# Editing a minibinder against a bacterial thioesterase domain-containing protein

Target sequence: MAGRPASPDHGRMHTLARTWIDDVLAGSPVTRALGIEVVAAAPEEVTLRLAFRHDLTTVPGVLHGGVVATLVDVAGAAASASGLTPGDAATGGATTQLDVSYAGAAGSDLTATATVLRRTRSATHSQVVVRDLDGEVVALAQVTSRIFH

Starting binder: SNSSDAADEALDAAHRRLLELIRQYLKDNPGATFGEAIDYAIEQLRKAGEIDAAAFFQKHKNKLNFPPELIRQ

In silico complex, binder last:
Amino acid sequence: MAGRPASPDHGRMHTLARTWIDDVLAGSPVTRALGIEVVAAAPEEVTLRLAFRHDLTTVPGVLHGGVVATLVDVAGAAASASGLTPGDAATGGATTQLDVSYAGAAGSDLTATATVLRRTRSATHSQVVVRDLDGEVVALAQVTSRIFH
Amino acid sequence: SNSSDAADEALDAAHRRLLELIRQYLKDNPGATFGEAIDYAIEQLRKAGEIDAAAFFQKHKNKLNFPPELIRQ
Repeated sequence: MAGRPASPDHGRMHTLARTWIDDVLAGSPVTRALGIEVVAAAPEEVTLRLAFRHDLTTVPGVLHGGVVATLVDVAGAAASASGLTPGDAATGGATTQLDVSYAGAAGSDLTATATVLRRTRSATHSQVVVRDLDGEVVALAQVTSRIFH
Repeated sequence: SNSSDAADEALDAAHRRLLELIRQYLKDNPGATFGEAIDYAIEQLRKAGEIDAAAFFQKHKNKLNFPPELIRQ
């Protein structure tokens, strides 16, 4: 089973979750302005991409740490939303904690993969790993999301 | 005692009231920004005595996300 996201019984998100991710989280004005895109989304795992641009750098050739943090925030929020179904009666969410460890220079296009580690009634705890084009980890993060019901 | 579940439920209820207040404010004030509607709704929660919920929403204002239909108007 290559990639494990192809689990057919529940390998796809409910359309509610996809709409929330596409329209609210990845479709927000800041996400569009930064060019953050959804690459893959499945229940409890979402991958986003950010293309390198000179106007997003802190010094030549290195993406600003705040841009990386925005990518992480959106990825964690999307992972939190990825398991939503109508039965959850969710009305919104909030990122309540964002903890980013910068492990390397972000010098290329980035991918951020967010995975849900723990889901409780009102909180989702996600890990986000940010990699460069060579597959090297440039950031590792934990994101806590509140889900309002 | 386990007051965590009760606090979570109270916050969920306050969030539903927040959304209603935002919707009504935007309807009544077609030129208002979404940020103005949020500020109004938080203040109404404070006035209604929902101090802890209002404080929570104020603290996390920049990280709230909302139902798609509310954002699109």

Every structure and binding effect described here is computed, not measured.

## Asp8 to Asn, Asp12 to Asn, His60 to Phe

Q: The binder's Asp8 hydrogen-bonds to the target's Ser122, Asp12 forms salt bridges with its Arg121 and Arg146, and His60 rests on its Thr96. Weaker or stronger in the model: the binder with Asn8, Asn12 and Phe60?

A: Much weaker, with no reliable placement on the target. Removing negative charge beside the arginines may hurt, but Phe60 could also contribute.

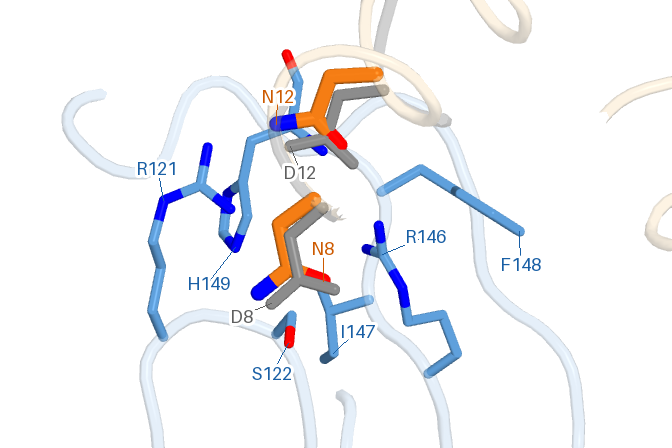
Asp8 to Asn and Asp12 to Asn, overlaid near Arg121, Ser122 and Arg146, with old side chains gray, new ones orange and target residues blue. In every panel, a dashed line is a polar contact in that particular model; the text counts only contacts that most of the models share.

## Asp12 to Tyr, Lys63 to Val, Leu64 to Lys

Q: Asp12 pairs with the target's arginines, Lys63 lies along its Thr95, and Leu64 meets its Phe148. Is this mutant predicted to bind more strongly or weakly than the starting design?

A: Far more weakly, again without a dependable pose. Lost salt bridges and a charge beside Phe148 are both plausible causes.

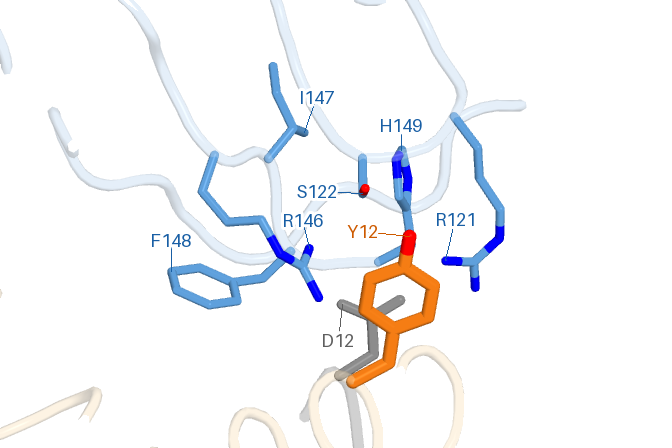
Asp12 to Tyr, overlaid near target Arg121, Arg146 and His149.

## Arg72 to Tyr

Q: Arg72 forms a salt bridge with the target's Asp23. Is tyrosine predicted to undermine what the starting design does well?

A: No, it builds on it and becomes the current lead. Tyr72 finds no lasting partner and binder Asp8 loses its bond to target Ser122, so the contacts don't explain the gain.

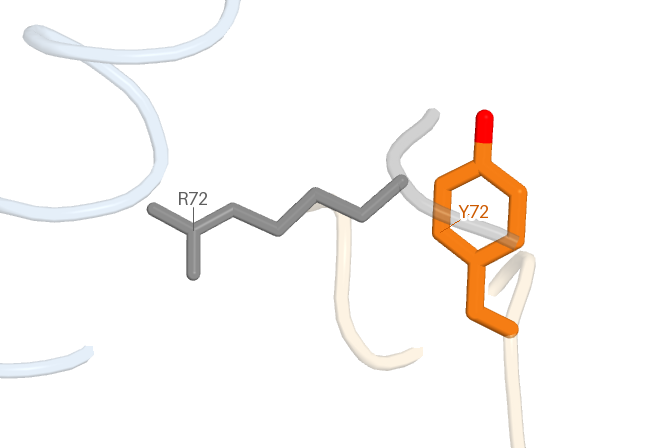
Arg72 to Tyr in the superimposed binders, with no target residue near enough to draw.

## His60 to Asp

Q: His60 sits against the target's Thr96. Weaker or stronger in the prediction: the binder with Asp60?

A: Much weaker. Asp60 only grazes Thr96, and the binder loses Lys63's salt bridge to target Asp73 and Asn65's hydrogen bond to target Trp20. The short, charged side chain may unsettle the neighboring loop.

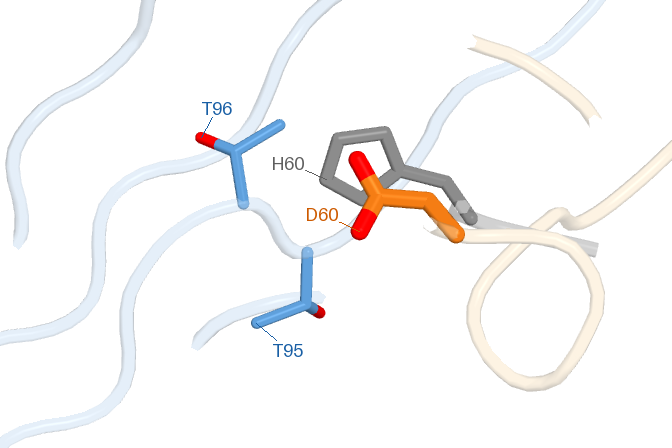
His60 to Asp beside target Thr95 and Thr96.

## Asn65 to Phe, Pro67 to Ile

Q: Asn65 hydrogen-bonds to the target's Trp20 and Gly93, while Pro67 touches its Trp20 and Thr91. Is this mutant a stronger or weaker predicted binder than the current lead?

A: Far weaker, although Phe65 reaches further, to target Ala77 and Ile147, and Ile67 keeps proline's partners. Losing asparagine's side-chain hydrogen bonds or proline's stiffness might outweigh the added packing.

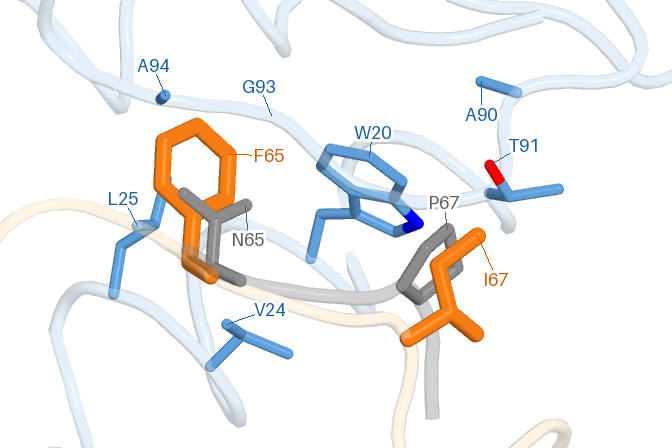
Asn65 to Phe and Pro67 to Ile near target Trp20, Leu25, Thr91 and Gly93.

## Asp8 to Ile

Q: Asp8 touches the target's Ser122 and bonds through its backbone to target Arg146. Does isoleucine undermine the current lead's predicted binding?

A: Yes, severely, leaving no trustworthy pose. A greasy side chain probably suits this polar, positively charged patch poorly.

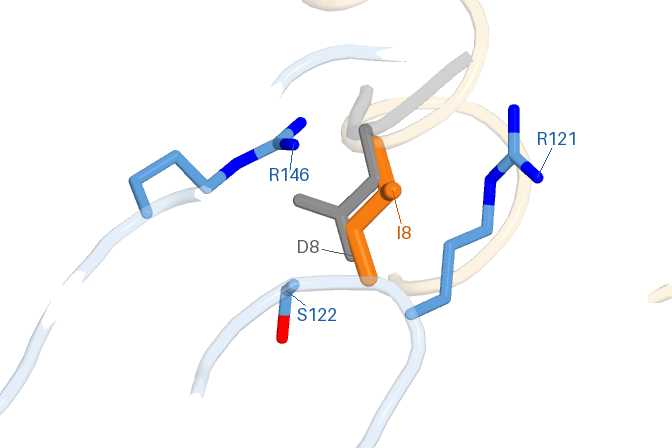
Asp8 to Ile, overlaid near target Arg121, Ser122 and Arg146.

## Glu69 to Arg

Q: Glu69 just brushes the target's Leu16. Weaker or stronger, as modelled: the binder with Arg69?

A: Weaker. Arg69 makes no persistent contact, and the interface offers no clear explanation.

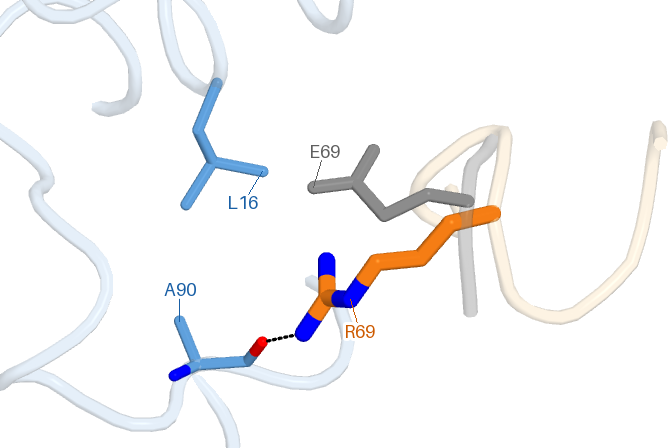
Glu69 to Arg near target Leu16 and Ala90.

## His15 to Trp, Lys63 to Glu, Asn65 to Tyr

Q: His15 meets the target's Thr91 and Phe148, Lys63 pairs with its Asp73, and Asn65 bonds to its Trp20 and Gly93. Is this mutant predicted to be stronger or weaker than the current lead?

A: Stronger, and all three edits carry forward. Trp15 adds a hydrogen bond to the backbone of Thr91. Tyr65 reaches target Val24 and Ala77 and hydrogen-bonds to Asp73 and Thr95. These gains may offset placing Glu63 near the like-charged Asp73, though no edit can take individual credit.

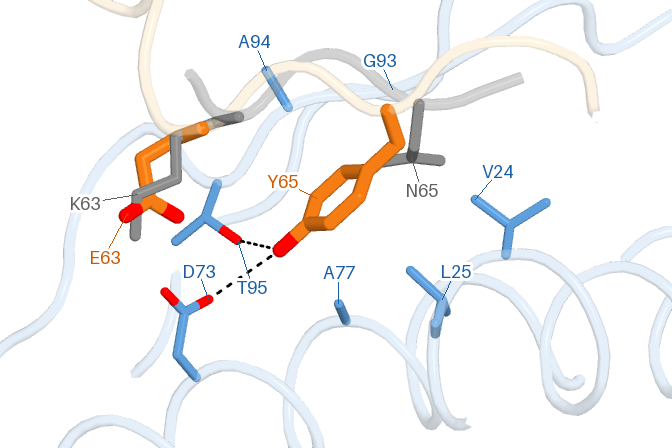
Asn65 to Tyr and Lys63 to Glu near target Leu25, Asp73, Ala77 and Thr95.

## Asp8 to Thr

Q: Asp8 now has a hydrogen bond to the target's Ser122 and a salt bridge to its Arg146. Is threonine expected to undermine the current lead?

A: Yes, it does. Thr8 keeps only the backbone bond to Arg146, and binder Tyr65 loses its bonds to target Asp73 and Thr95. As with isoleucine, the missing negative charge probably matters.

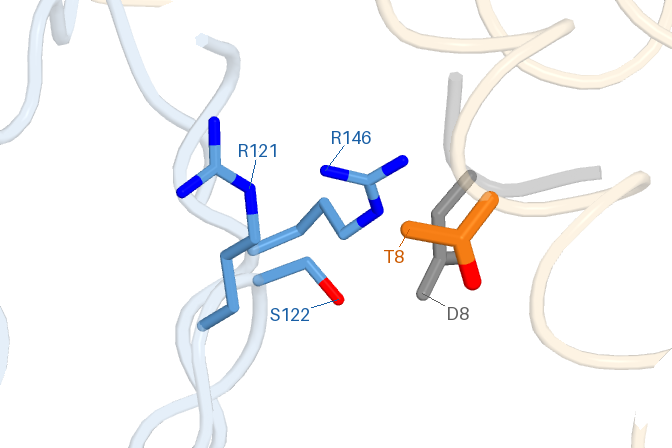
Asp8 to Thr beside target Arg121, Ser122 and Arg146.

## Leu11 to Tyr, Asp12 to Glu, Leu64 to Glu

Q: All three original residues touch the target's Phe148, and Asp12 also pairs with its Arg146. Weaker or stronger in the model: the binder with these edits?

A: Much weaker, with no credible docking. Position 12 keeps its charge, so that alone is not enough. Crowding or a new charge around Phe148 could be responsible.

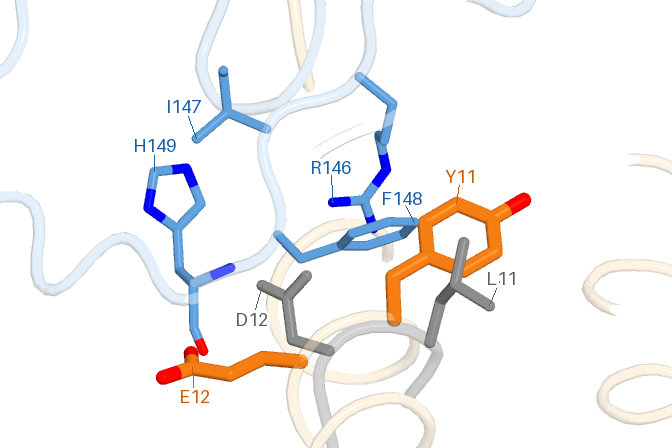
Asp12 to Glu and Leu11 to Tyr, overlaid near target Arg146, Phe148 and His149.

## Asp8 to Thr, Glu63 to Asp

Q: Asp8 engages the target's Ser122 and Arg146, while Glu63 bonds backbone to backbone with its Thr95, near Asp73. Is this mutant a stronger or weaker predicted binder than the current lead?

A: Neither, it is about on par, and the lead stands. Thr8 again keeps only its backbone bond, while Asp63 mirrors glutamate's contacts. Asp63 seems to offset the cost of Thr8, perhaps by letting binder Tyr65 settle against Thr95.

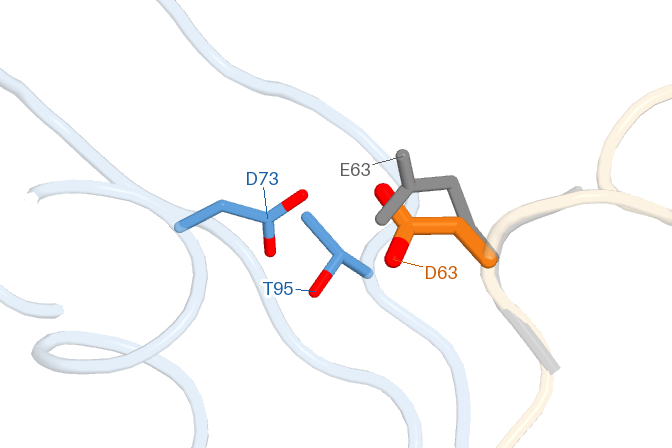
Glu63 to Asp beside target Asp73 and Thr95.

## Leu19 to Met, Tyr65 to Trp

Q: Leu19 hardly reaches the target's Thr91, while Tyr65 lies against its Leu25 and Ala77 and bonds to its Asp73 and Thr95. Do these edits undermine the current lead's predicted binding?

A: No, they build on it, and this mutant takes over. Met19 rests against Thr91. Trp65 gives up tyrosine's side-chain hydrogen bonds but extends to target Ser80, Ser145 and Ile147. Better filling at either site could explain the gain.

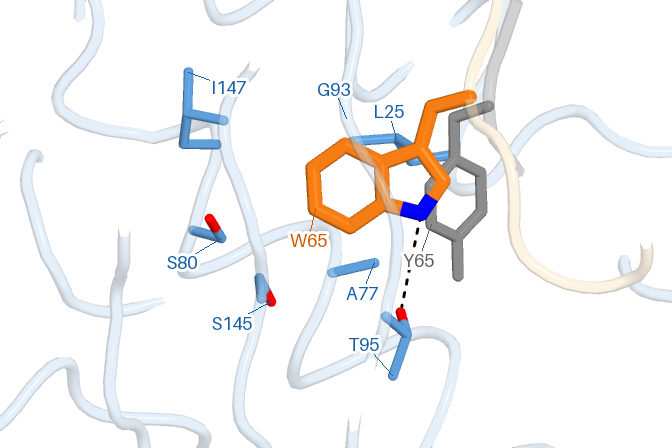
Tyr65 to Trp among target Leu25, Ala77, Ser80, Ser145 and Ile147.

## Trp15 to Asn

Q: Trp15 hydrogen-bonds to the target's Thr91 and covers its Gly92 and Phe148. Weaker or stronger in the prediction: the binder with Asn15?

A: Weaker. Asn15 keeps the hydrogen bond but loses the packing against Thr91 and Gly92, and binder Leu64 leaves Phe148. The ring's broad surface appears to matter.

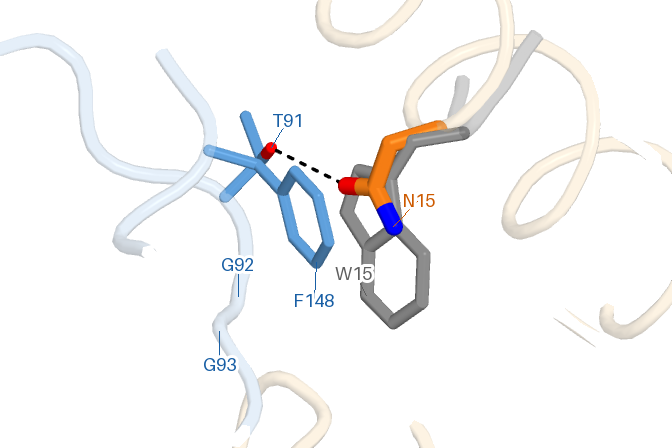
Trp15 to Asn beside target Thr91, Gly92 and Phe148.

## Trp65 to Phe, Phe66 to Pro, Tyr72 to Glu

Q: Trp65 spans the target's Leu25 to Ile147 surface, Phe66 skims its Trp20 and Val24, and Tyr72 now bonds to its Asp23 backbone. Is this mutant predicted to be stronger or weaker than the current lead?

A: Far weaker. Phe65 falls short of target Ser80, Ser145 and Ile147, Pro66 makes only glancing contact, and Glu72 has no stable partner. Poorer filling, a distorted loop or repulsion from Asp23 could each contribute.

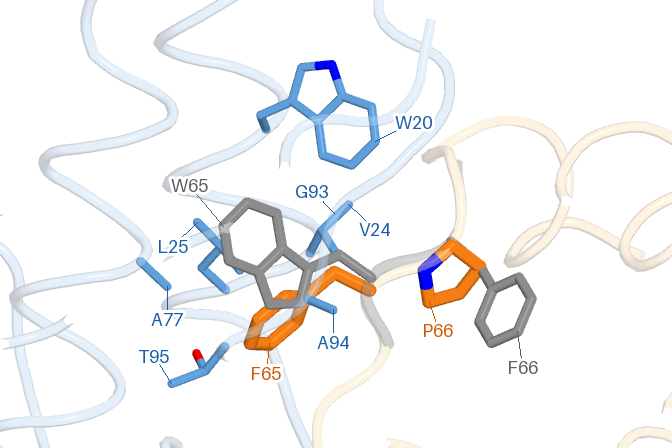
Trp65 to Phe and Phe66 to Pro near target Trp20, Val24, Leu25 and Ala77.

## Glu63 to Asp, Trp65 to Thr

Q: Glu63 and Trp65 bond backbone to backbone with the target's Thr95 and Gly93, and the tryptophan reaches its Ile147. Are these edits expected to undermine the current lead?

A: Yes, they are. Asp63 loses its backbone bond, and Thr65 touches only target Trp20 and Gly93. Either loss could loosen the loop's grip.

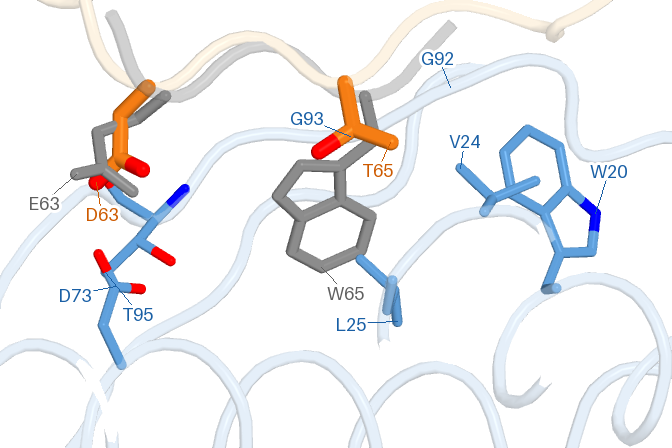
Trp65 to Thr and Glu63 to Asp near target Trp20, Asp73, Gly93 and Thr95.

## Phe56 to Tyr, Glu63 to Leu

Q: Phe56 leans on the target's Phe148, and Glu63 lies along its Thr95, close to Asp73. Weaker or stronger, as modelled: the binder with Tyr56 and Leu63?

A: Weaker. Both keep their partners and the like-charge pairing disappears, so the contacts leave this drop unexplained.

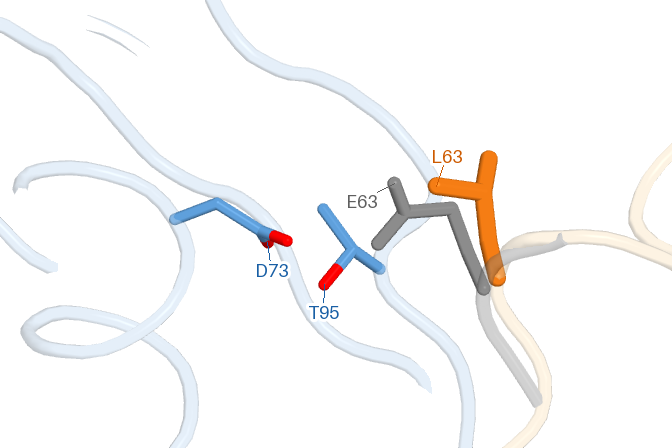
Glu63 to Leu beside target Asp73 and Thr95.

## What this target wants

The best design combines His15 to Trp, Leu19 to Met, Lys63 to Glu, Asn65 to Trp and Arg72 to Tyr. It is predicted to bind far better than the start, with a confidently modelled interface.

Final binder: SNSSDAADEALDAAWRRLMELIRQYLKDNPGATFGEAIDYAIEQLRKAGEIDAAAFFQKHKNELWFPPELIYQ

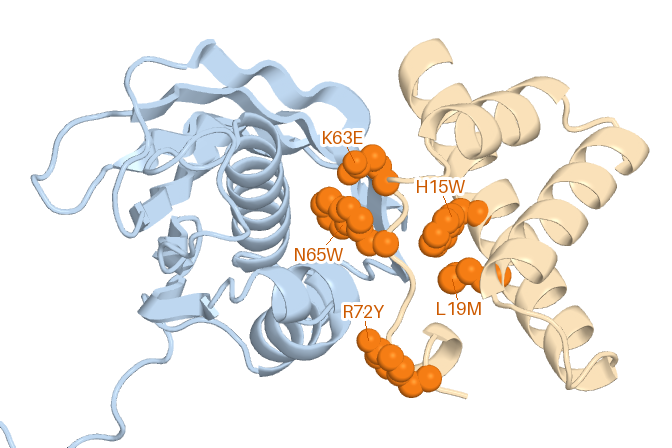
The final complex, with the target pale blue, the binder pale orange and changed side chains as orange spheres.

The predictions favor aspartates at binder positions 8 and 12, facing the target's Arg121, Ser122 and Arg146, although position 12 is never edited alone. They favor keeping the binder's nonpolar Leu11, Phe56, Phe57 and Leu64 around target Phe148, with a large ring at 15 and Met19 against target Thr91.

In the binder's loop, positions 63 and 65 make backbone bonds to target Thr95 and Gly93. The favored design has tryptophan at 65, reaching from target Leu25 to Ile147, and tyrosine at 72 near target Asp23.

The predictions argue against isoleucine at 8, asparagine at 15, aspartate at 60 and arginine at 69. Mutants with a charge at 64, or phenylalanine or threonine at 65, also fare poorly, though always alongside other edits.